The target is a nucleotidyltransferase family protein from Bellilinea; the sequence shown may be one domain of it.

Target sequence: MLPREFETALQTILEQLTGLPEAWALTGSVGMVLQGMPLQVHDIDVQTSPLGAIQIQQRLEGWMVEPVRQVESSFMRSLLGRAVVEGVEVEIIGGVQKRLEGGGWEEPVNVAEHRRRVEWRGLNVPVLVLEYEAEAYRRMGRLEKAEKIRRWLDSTKPLD

Starting design, a 63-residue minibinder: MTYEEMFAALTPKQQKKVDKLYAAKEKRYGPKRARELAEPLIRIILARRAAGLFGDDDDFFFF

Predicted structure:
């Protein structure tokens, strides 16, 4: 169950992103909580395409605190922007690319291939599926987080 | 802490980031709205430092 300020912020985001042409999905702790994992939440993370990040920034203009810009680590790069909605930090993450072993970059993640919709308060909310999230965290070296997701998936498997 | 105290606790780079936000939002939405966005940005920056040293801004998947 999300804290009240997160429910209010999420409602606003869903309204502002209605009809967005580019595919997007919630990722991180809020996306996983909506899928039933018992986690504490810290912010709302929205993953999308590079163009989607620009579009979301436009829709959220009045809430933006850090404009969308390219960022990079040793393992990955993306566009990243930040907004604050109802006191909740919202991250806009566009076009995640993981670094290839031989140099260069994977193609930007196609979030449409890895999302499903969950019902929340009468709305259909796009979230990245937990199996994808677990593998993504493993590839980023966040092994404890990946294992936590895997244990959750195993604990909820049908016994059929 | 007051706004002034929180702002003073930021590094010079962080202070410039907040000033840039404030100036942009003040121009478009007025000083009240600019303050409403600048203050939580400062609190987010300071809370991350206090809560666990997520380091510099190089990694953006914090969990």
């Amino acid at each position: 169950m999300l804290p009240r300020e997160f429910e209010t912020a999420l409602q606003t985001i869903l309204e502002q992103l209605t009809g967005l042409p580019e595919a997007w999905a919630l990722t991180g702790s809020v996306g996983m909580v909506l899928q039933g994992m018992p986690l504490q939440v810290h912010d709302i993370d929205v993953q999308t395409s590079p163009l989607g990040a620009i579009q979301i920034q436009q829709r959220l203009e009045g809430w933006m605190v850090e404009p969308v810009r390219q960022v990079e680590s040793s393992f990955m790069r993306s566009l990243l922007g930040r907004a604050v909605v109802e006191g909740v930090e919202v991250e806009i993450i566009g076009g995640v690319q993981k670094r290839l072993e031989g140099g260069g970059w994977e193609e930007p993640v196609n979030v449409a291939e890895h999302r499903r919709r969950v019902e929340w308060r009468g709305l259909n909310v796009p979230v990245l599926v937990l199996e994808y999230e677990a593998e993504a965290y493993r590839r980023m070296g966040r092994l404890e987080k990946a294992e936590k997701i895997r244990r959750w998936l195993d604990s909820t498997k049908p016994l059929d | 802490m007051t706004y002034e105290e929180m702002f003073a606790a930021l590094t010079p780079k962080q202070q410039k980031k907040v000033d840039k936000l404030y100036a942009a939002k003040e121009k478009r939405y007025g000083p009240k709205r600019a303050r409403e966005l600048a203050e939580p940005l400062i609190r987010i920056i300071l809370a991350r430092r206090a809560a666990g040293l997520f380091g510099d801004d190089d990694d953006f998947f914090f969990f």

Every structure and every binding effect described here was computed; nothing was measured in a laboratory.

## Trial 1: Lys25→Tyr

The first mutation replaced Lys25, in the binder's second helix, with tyrosine. In the starting design, which was the best design so far, the lysine side chain hydrogen-bonded to the target's backbone at Glu61 and Met64 and formed a salt bridge with the acidic side chain of Glu61.

The tyrosine variant was predicted to bind worse, so Lys25 stayed. The model could not place the variant reliably on the target, which leaves no new contacts to read. A likely reason is charge: tyrosine is large and can hydrogen-bond, but it is normally neutral and cannot replace a salt bridge to Glu61.

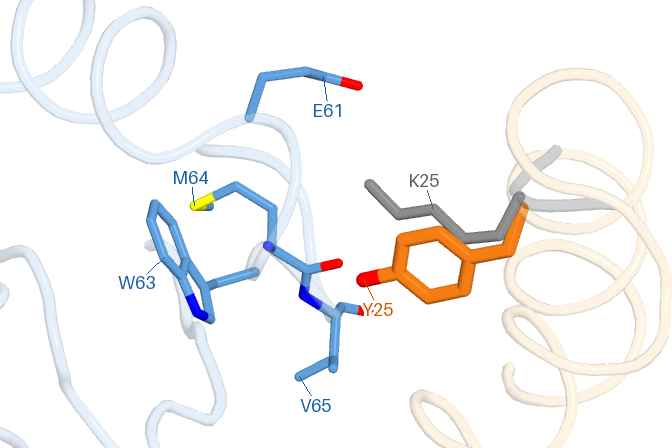
Lys25→Tyr, with the old side chain in gray, the new one in orange and target residues Glu61, Trp63, Met64 and Val65 in blue; the variant is laid onto the earlier design's pose. Each close-up shows one of several predicted models, with close polar atoms joined by dashes; the text counts only contacts that most of the models share.

## Trial 2: Tyr29→Asn and Phe60→Tyr

Two mutations were made together. Tyr29, in helix 2, packed against the target's Gly62, a residue with no side chain of its own. Phe60, in the loop at the binder's C-terminal end, made only slight contact with the target's Leu80 and Arg82. The first mutation put a small polar amide in place of an aromatic ring; the second added a hydroxyl group to a ring.

The pair was expected to be a weaker binder than the best design so far, and neither mutation was kept. No dependable pose came out of the modelling. Loss of the broad ring beside Gly62 may have contributed, since asparagine offers much less surface, but the two mutations were not separated and the blame cannot be assigned.

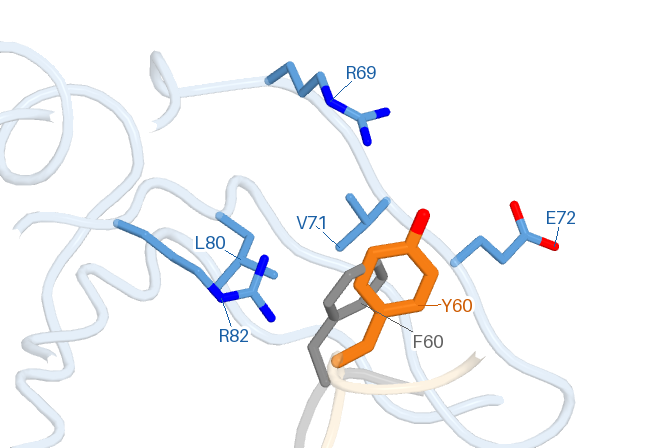
Phe60→Tyr, shown with target residues Arg69, Val71, Glu72, Leu80 and Arg82.

## Trial 3: Leu21→Phe and Phe63→Tyr

Leu21, in helix 2, packed on the target's Val65, one greasy side chain against another. Phe63, the last residue of the binder, reached the target through its own backbone, which hydrogen-bonded to Arg142. The mutations enlarged the first side chain to phenylalanine and made the second more polar as tyrosine.

Together they were predicted to diminish binding, and the best design so far was left unchanged. Again the variant had no reliable placement. Phenylalanine is as greasy as leucine but bulkier, so crowding near Val65 is one possible reason. The Phe63 mutation could equally have mattered, and the pair does not tell us which did.

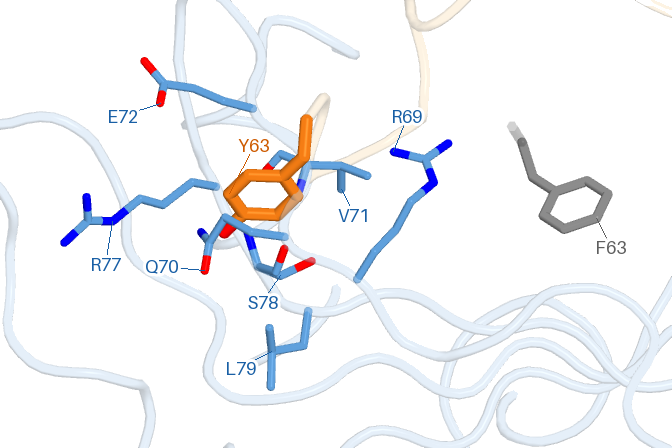
Phe63→Tyr laid onto the earlier design's pose, with target residues Arg69, Gln70, Val71, Glu72, Arg77, Ser78 and Leu79.

## Trial 4: Lys25→Leu and Arg28→Gln

This trial removed two positive charges from helix 2. Lys25 held the salt bridge to the target's Glu61 and the hydrogen bonds to the backbone of Glu61 and Met64. Arg28, one helical turn along, packed on the same Glu61 and formed a second salt bridge with it. Leucine is greasy and uncharged; glutamine is polar but neutral.

The double variant was predicted to bind worse than the best design so far, and both original residues were retained. With no trustworthy pose, the new contacts are unknown. The probable reason is that Glu61 lost both of its positively charged partners at once. How much each one contributed remains open.

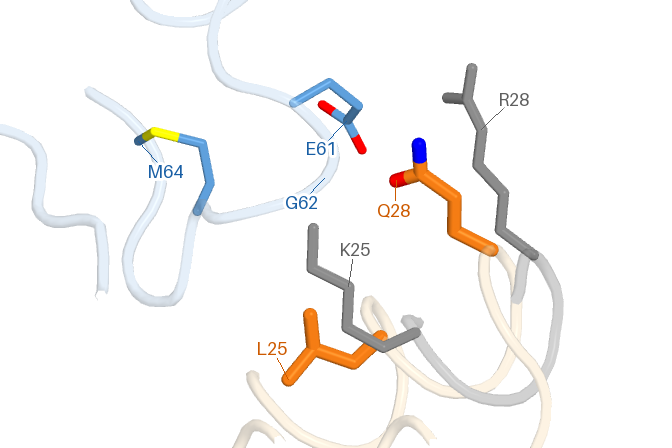
Lys25→Leu and Arg28→Gln laid onto the earlier design's pose, with target residues Glu61, Gly62 and Met64.

## Trial 5: Tyr29→Arg

Here Tyr29 was changed alone. Its ring lay against the target's Gly62, close to the acidic Glu61. Arginine is long and positively charged, so the mutation exchanged an aromatic surface for a flexible, charged one.

The mutation was expected to give a weaker binder, and the tyrosine was kept. The model again found no settled arrangement. Arginine's charge apparently did not make up for the lost ring, which suggests that this spot beside Gly62 favors a flat aromatic surface over added charge.

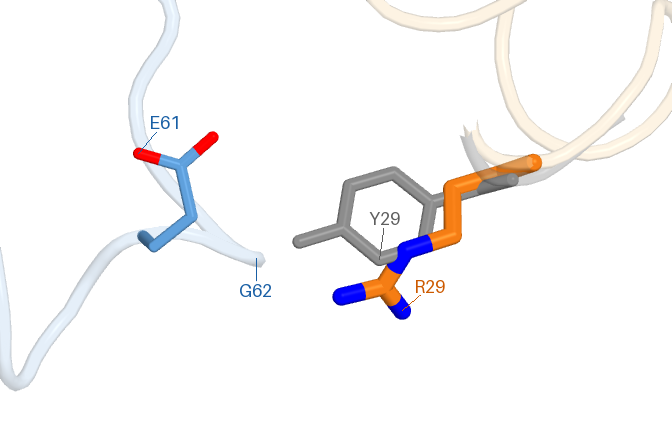
Tyr29→Arg laid onto the earlier design's pose, with target residues Glu61 and Gly62.

## Trial 6: Arg33→Met and Asp59→Asn

Arg33, in the binder's third helix, used its side chain to hydrogen-bond to the target's backbone at Gly62. Asp59, in the C-terminal loop, had no steady contact with the target. Methionine is long like arginine but has neither its charge nor its hydrogen-bonding groups, while asparagine removes the negative charge of aspartate.

Compared with the best design so far, the pair was predicted to bind worse, and it was not carried forward. No confident placement emerged. Loss of the hydrogen bond to Gly62 is the more obvious explanation, because Asp59 was touching nothing steadily, but the trial did not test the two mutations apart.

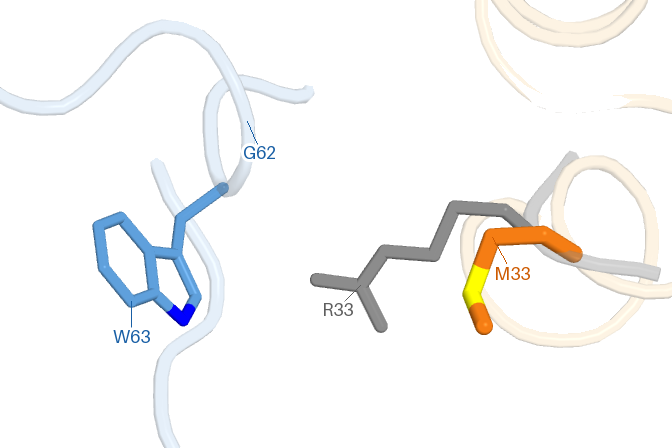
Arg33→Met laid onto the earlier design's pose, with target residues Gly62 and Trp63.

## Trial 7: Pro40→Ala

Pro40 sat within helix 3 and packed against the target's Val84, which lies in a strand. Alanine is smaller but still nonpolar.

This mutation was predicted to boost binding by a large margin, and Ala40 became part of the best design so far. The contact with Val84 survived, and Phe60 now packed on the target's Met76. These contacts alone hardly explain so large a change. A plausible reason lies inside the binder: proline fits poorly within a helix because its backbone nitrogen has no hydrogen to share, whereas alanine suits a helix well.

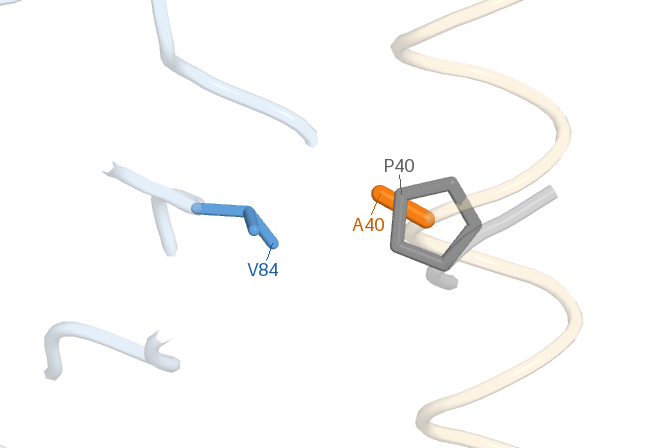
Pro40→Ala, shown with target residue Val84.

## Trial 8: Leu41→Phe and Asp59→Glu

Leu41, next to the new alanine in helix 3, packed on the target's Val65 and Glu66. Asp59 still had no steady contact. The mutations put a larger greasy side chain at position 41 and a longer acid at position 59.

The result was predicted to be about level with the best design so far, which therefore stayed as it was, with Leu41 and Asp59. Phe41 kept the contacts with Val65 and Glu66, and Glu59 formed a salt bridge with the target's Arg69. Meanwhile, the binder's Lys17 lost its packing against Glu66. The new salt bridge and the lost packing may have roughly offset each other, though the contacts do not prove it.

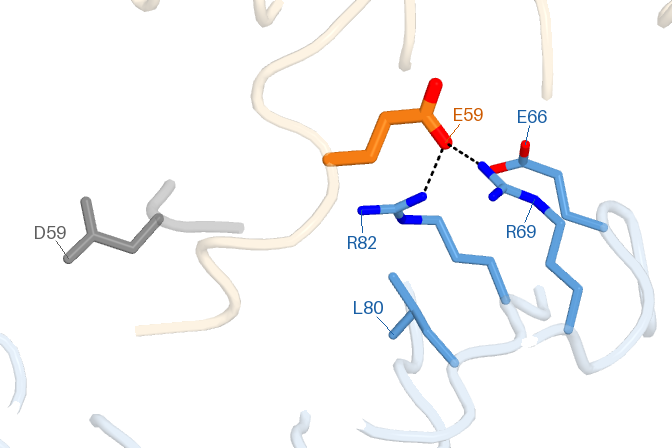
Asp59→Glu, with the old binder laid onto the new pose and target residues Glu66, Arg69, Leu80 and Arg82.

## Trial 9: Ile45→Tyr and Phe60→Val

Ile45, in helix 3, had no steady contact with the target. Phe60, in the loop, packed on Met76. The mutations placed a large aromatic side chain with a hydroxyl group at position 45 and a smaller greasy one at position 60.

The double variant was predicted to bind better, and both mutations entered the best design so far. The binder shifted its pose on the target. Tyr45 now packed on Glu66 and hydrogen-bonded to it, while Val60 made only marginal contact with Arg82 and Glu91. Arg48 exchanged its salt bridge with Glu91 for one with Glu66; Lys17 lost its contacts with Glu66 and came close to Arg69, which has the same charge. The new contacts of Tyr45 are a reasonable source of the gain, but this trial could not separate them from the change at position 60.

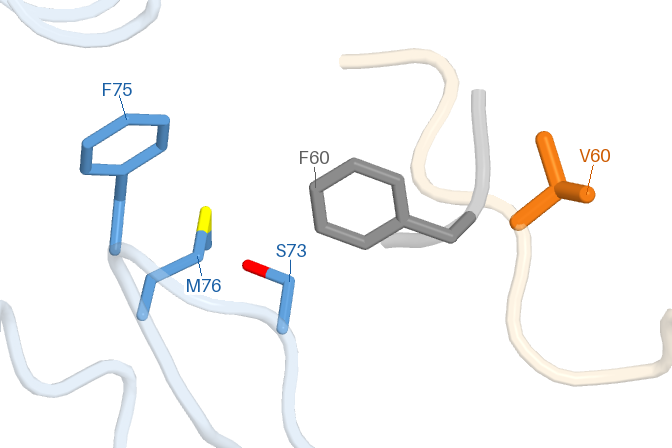
Phe60→Val, shown with target residues Ser73, Phe75 and Met76.

## Trial 10: Leu37→Phe

Leu37, in helix 3, packed between the target's Trp63 and Val65. Phenylalanine is also greasy, but bulkier and flat.

The variant was expected to be a far weaker binder, so Leu37 remained. Phe37 packed on Gly62 and Trp63 but lost Val65, and Tyr29 gave up its place on Gly62. Salt bridges rearranged too: Lys17 paired with Glu66, and Arg48 moved from Glu66 to Glu91. The larger ring probably took up space that Tyr29 had been using.

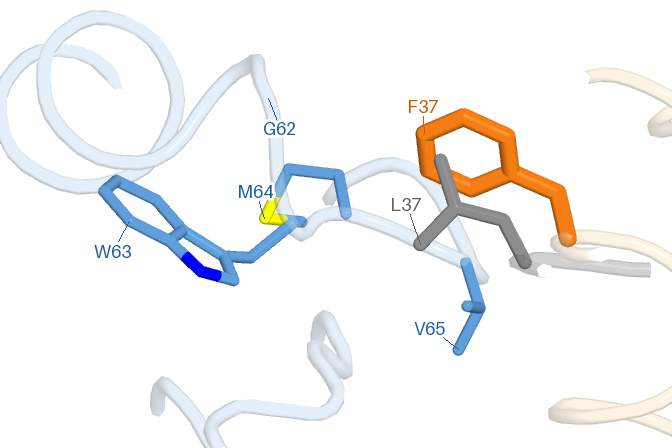
Leu37→Phe, shown with target residues Gly62, Trp63, Met64 and Val65.

## Trial 11: Leu41→His and Asp59→Leu

Leu41 still packed on Val65 and Glu66. In the shifted pose, Asp59 had come to pack on the target's Val71. The trial introduced a polar ring at position 41 and a greasy side chain at position 59.

The pair was predicted to diminish binding severely, and neither mutation was kept. The model gave no dependable pose. Histidine's polarity sits badly beside Val65, which may be part of the reason, but the change at position 59 was made at the same time and may share the blame.

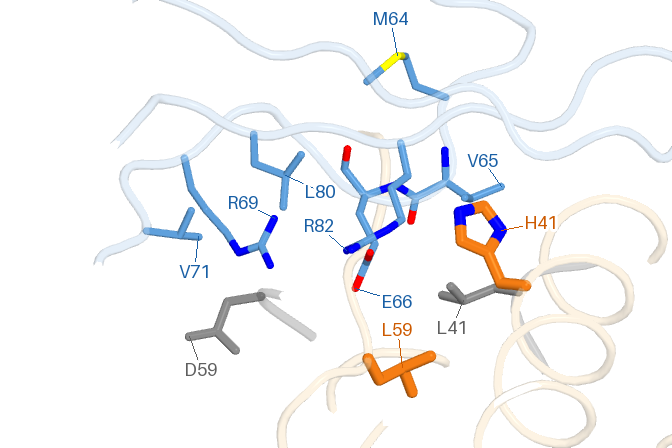
Leu41→His and Asp59→Leu laid onto the earlier design's pose, with target residues Met64, Val65, Glu66, Arg69, Val71, Leu80 and Arg82.

## Trial 12: Leu37→Ile

Position 37 was changed again, with leucine still packing on Trp63 and Val65. Isoleucine has the same number of atoms and the same greasy character; only its branching differs.

Even so, the mutation was predicted to bind worse, and Leu37 was retained. Ile37 only grazed Gly62, Met64 and Val65 and no longer packed on Trp63. Ile44 did gain packing on Val84, without making up the difference. Since greasiness was unchanged, the shape of the side chain seems to matter here.

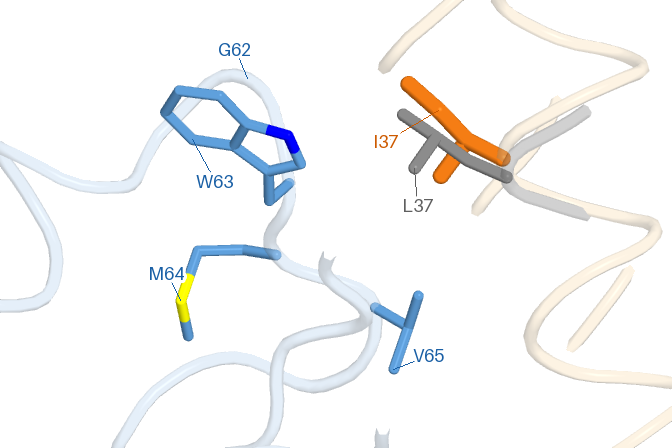
Leu37→Ile, shown with target residues Gly62, Trp63, Met64 and Val65.

## Trial 13: Leu41→Asn

This trial changed Leu41 on its own, replacing the greasy side chain on Val65 and Glu66 with a polar amide of similar size.

Asparagine was expected to make a much weaker binder, and the best design so far kept its leucine. No reliable pose was found. With size nearly matched, polarity is the likely culprit: an amide gains little from lying against Val65.

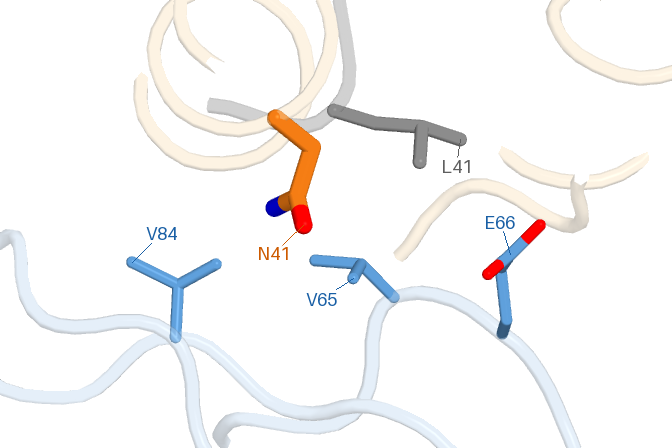
Leu41→Asn laid onto the earlier design's pose, with target residues Val65, Glu66 and Val84.

## Trial 14: Arg48→His

Arg48, toward the end of helix 3, had a mixed set of neighbors. It formed a salt bridge with the target's Glu66, but it also packed on Arg82, which carries the same positive charge. Histidine is shorter and, near neutral pH, often uncharged.

The mutation was predicted to bind better, and His48 joined the best design so far. The new side chain hydrogen-bonded to the target's Glu89. Elsewhere, Ile44 gained packing on Val84, and Phe63 packed on Met140. Relief from the like charge of Arg82 probably helped, apparently outweighing the lost salt bridge.

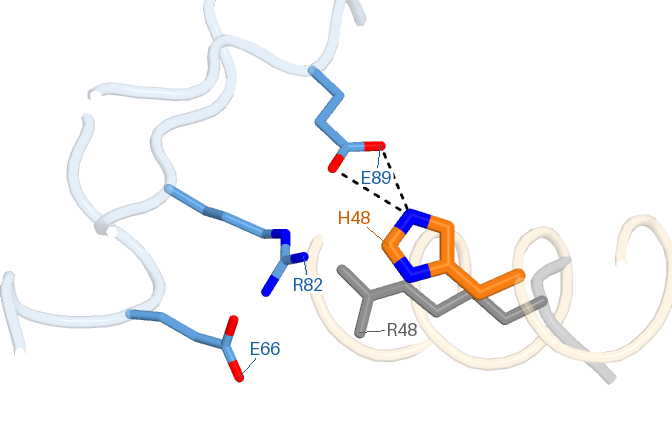
Arg48→His, shown with target residues Glu66, Arg82 and Glu89.

## Trial 15: Val60→Phe

Position 60 returned to phenylalanine, this time alone. Val60 had no steady contact with the target, so the mutation offered the loop a larger greasy surface.

Predicted binding was essentially unchanged, and the best design so far kept Val60. The pose shifted, and Phe60 packed on Met76, Ser78 and Ile93. Why these added contacts brought no predicted gain is not clear from the structure. The result does suggest that the earlier exchange at position 60 mattered little, which makes Tyr45 the likelier source of the improvement in trial 9.

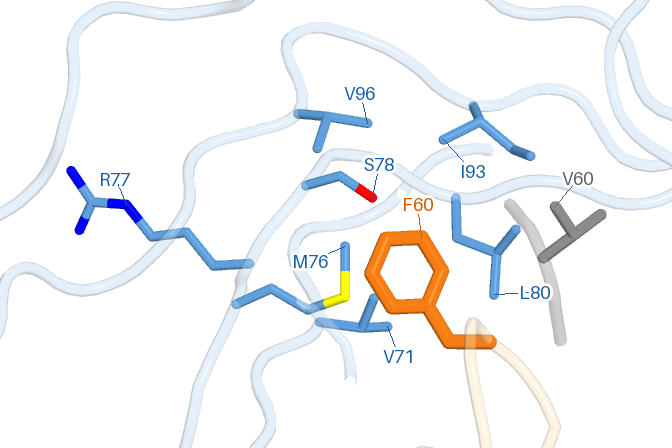
Val60→Phe, with the old binder laid onto the new pose and target residues Val71, Met76, Arg77, Ser78, Leu80, Ile93 and Val96.

## Trial 16: Arg33→Leu

Arg33 still hydrogen-bonded through its side chain to the backbone of the target's Gly62. Leucine is shorter, greasy and unable to form such a bond.

The variant was predicted to bind far worse, and Arg33 stayed. Once more the model reached no firm placement. The simplest inference is that the arginine's polar contact with Gly62 was needed and that a greasy side chain could not replace it.

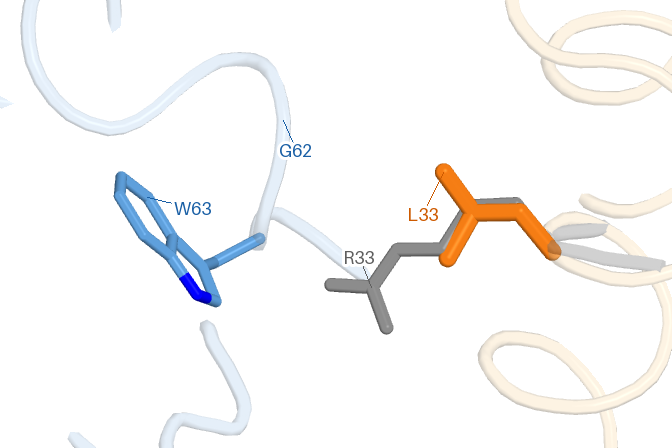
Arg33→Leu laid onto the earlier design's pose, with target residues Gly62 and Trp63.

## Trial 17: Leu41→Glu

Leu41, packed on Val65 and Glu66, was now exchanged for glutamate, which is negatively charged.

This was expected to weaken the binder greatly, and the leucine was kept. The variant had no trustworthy pose. Glutamate loses the greasy match with Val65 and would also bring a negative charge near the target's own Glu66, so repulsion may have added to the cost.

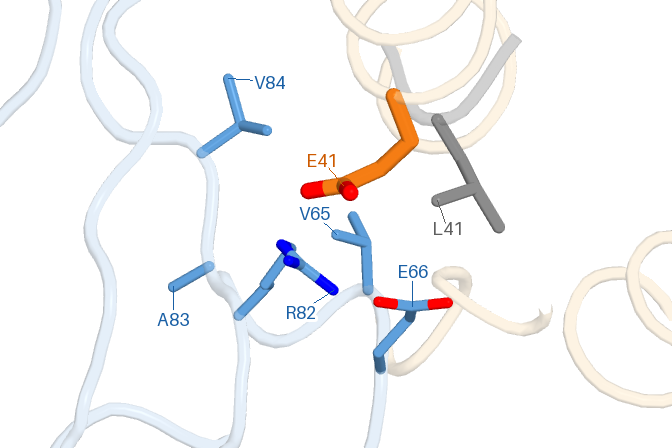
Leu41→Glu laid onto the earlier design's pose, with target residues Val65, Glu66, Arg82, Ala83 and Val84.

## Trial 18: Lys17→Glu and Ile44→Gln

Lys17, in helix 2, lay near the target's Arg69, a like charge. Ile44, in helix 3, packed on Val84 and Glu89. The mutations reversed the charge at position 17 and made position 44 polar.

Together they were predicted to diminish binding sharply, and neither was carried forward. No confident pose resulted. Glutamine's polarity is a poor match for Val84, which may explain part of the loss. Glutamate might have been expected to suit Arg69, but any benefit there was not enough to rescue the pair, and the separate effects are unknown.

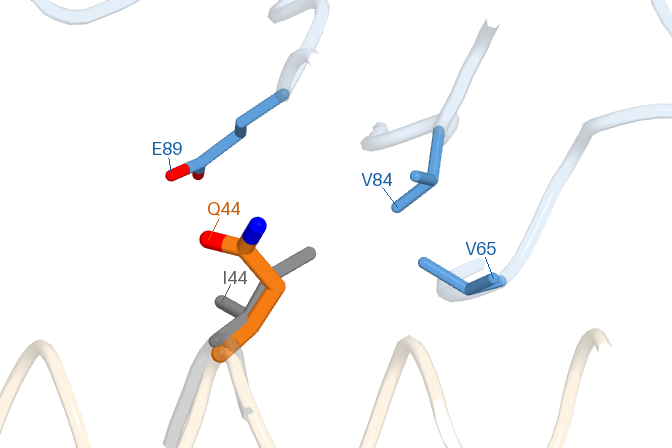
Ile44→Gln, shown with target residues Val65, Val84 and Glu89.

## The best design overall

The best design overall was the one reached in trial 14. It carries Pro40→Ala, Ile45→Tyr, Arg48→His and Phe60→Val, and is predicted to bind far better than the starting design.

Final design: MTYEEMFAALTPKQQKKVDKLYAAKEKRYGPKRARELAEALIRIYLAHRAAGLFGDDDDVFFF

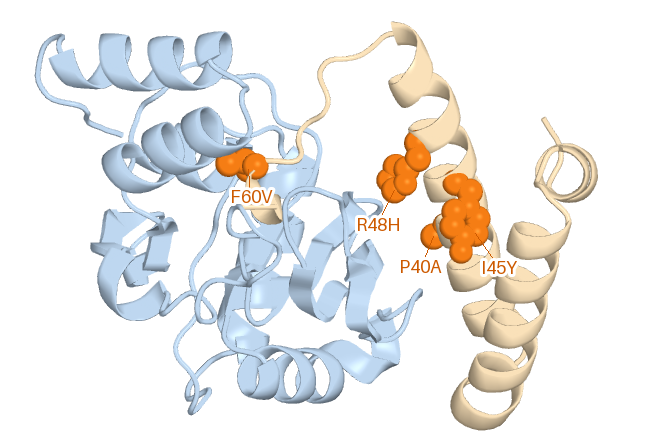
The whole final complex, with the target in pale blue, the binder in pale orange and the side chains that differ from the start as orange spheres.

## What this target wants from a binder

The predictions favor a binder whose second and third helices cover the stretch from Glu61 to Glu66 and the neighboring strands. Near Glu61, they favor positive charge: Lys25 did not tolerate tyrosine, and losing Lys25 and Arg28 together was also costly. Arg28 was never tested alone. Beside Gly62, they favor an aromatic ring at position 29 and arginine at position 33, whose side chain reaches the target's backbone.

Around Trp63 and Val65, greasy side chains of the right shape are favored. Position 37 wants leucine; both phenylalanine and isoleucine were predicted to be worse. Position 41 also wants a greasy residue. Phenylalanine was tolerated there alongside a change at position 59, whereas asparagine and glutamate each did great predicted harm. Leu21 and Ile44 fit the same pattern, but they were changed only in pairs, so their individual importance is less certain.

At position 40, the predictions strongly favor alanine over proline within the helix. Tyrosine at position 45 probably helps by meeting Glu66, and histidine at position 48 is favored over arginine, which sat close to Arg82. Position 60 appears forgiving, since valine and phenylalanine scored alike in the final setting.

What to avoid, then, is polar or acidic side chains against Val65, loss of the positive charges facing Glu61, greasy replacements for Arg33, and proline in the middle of the third helix.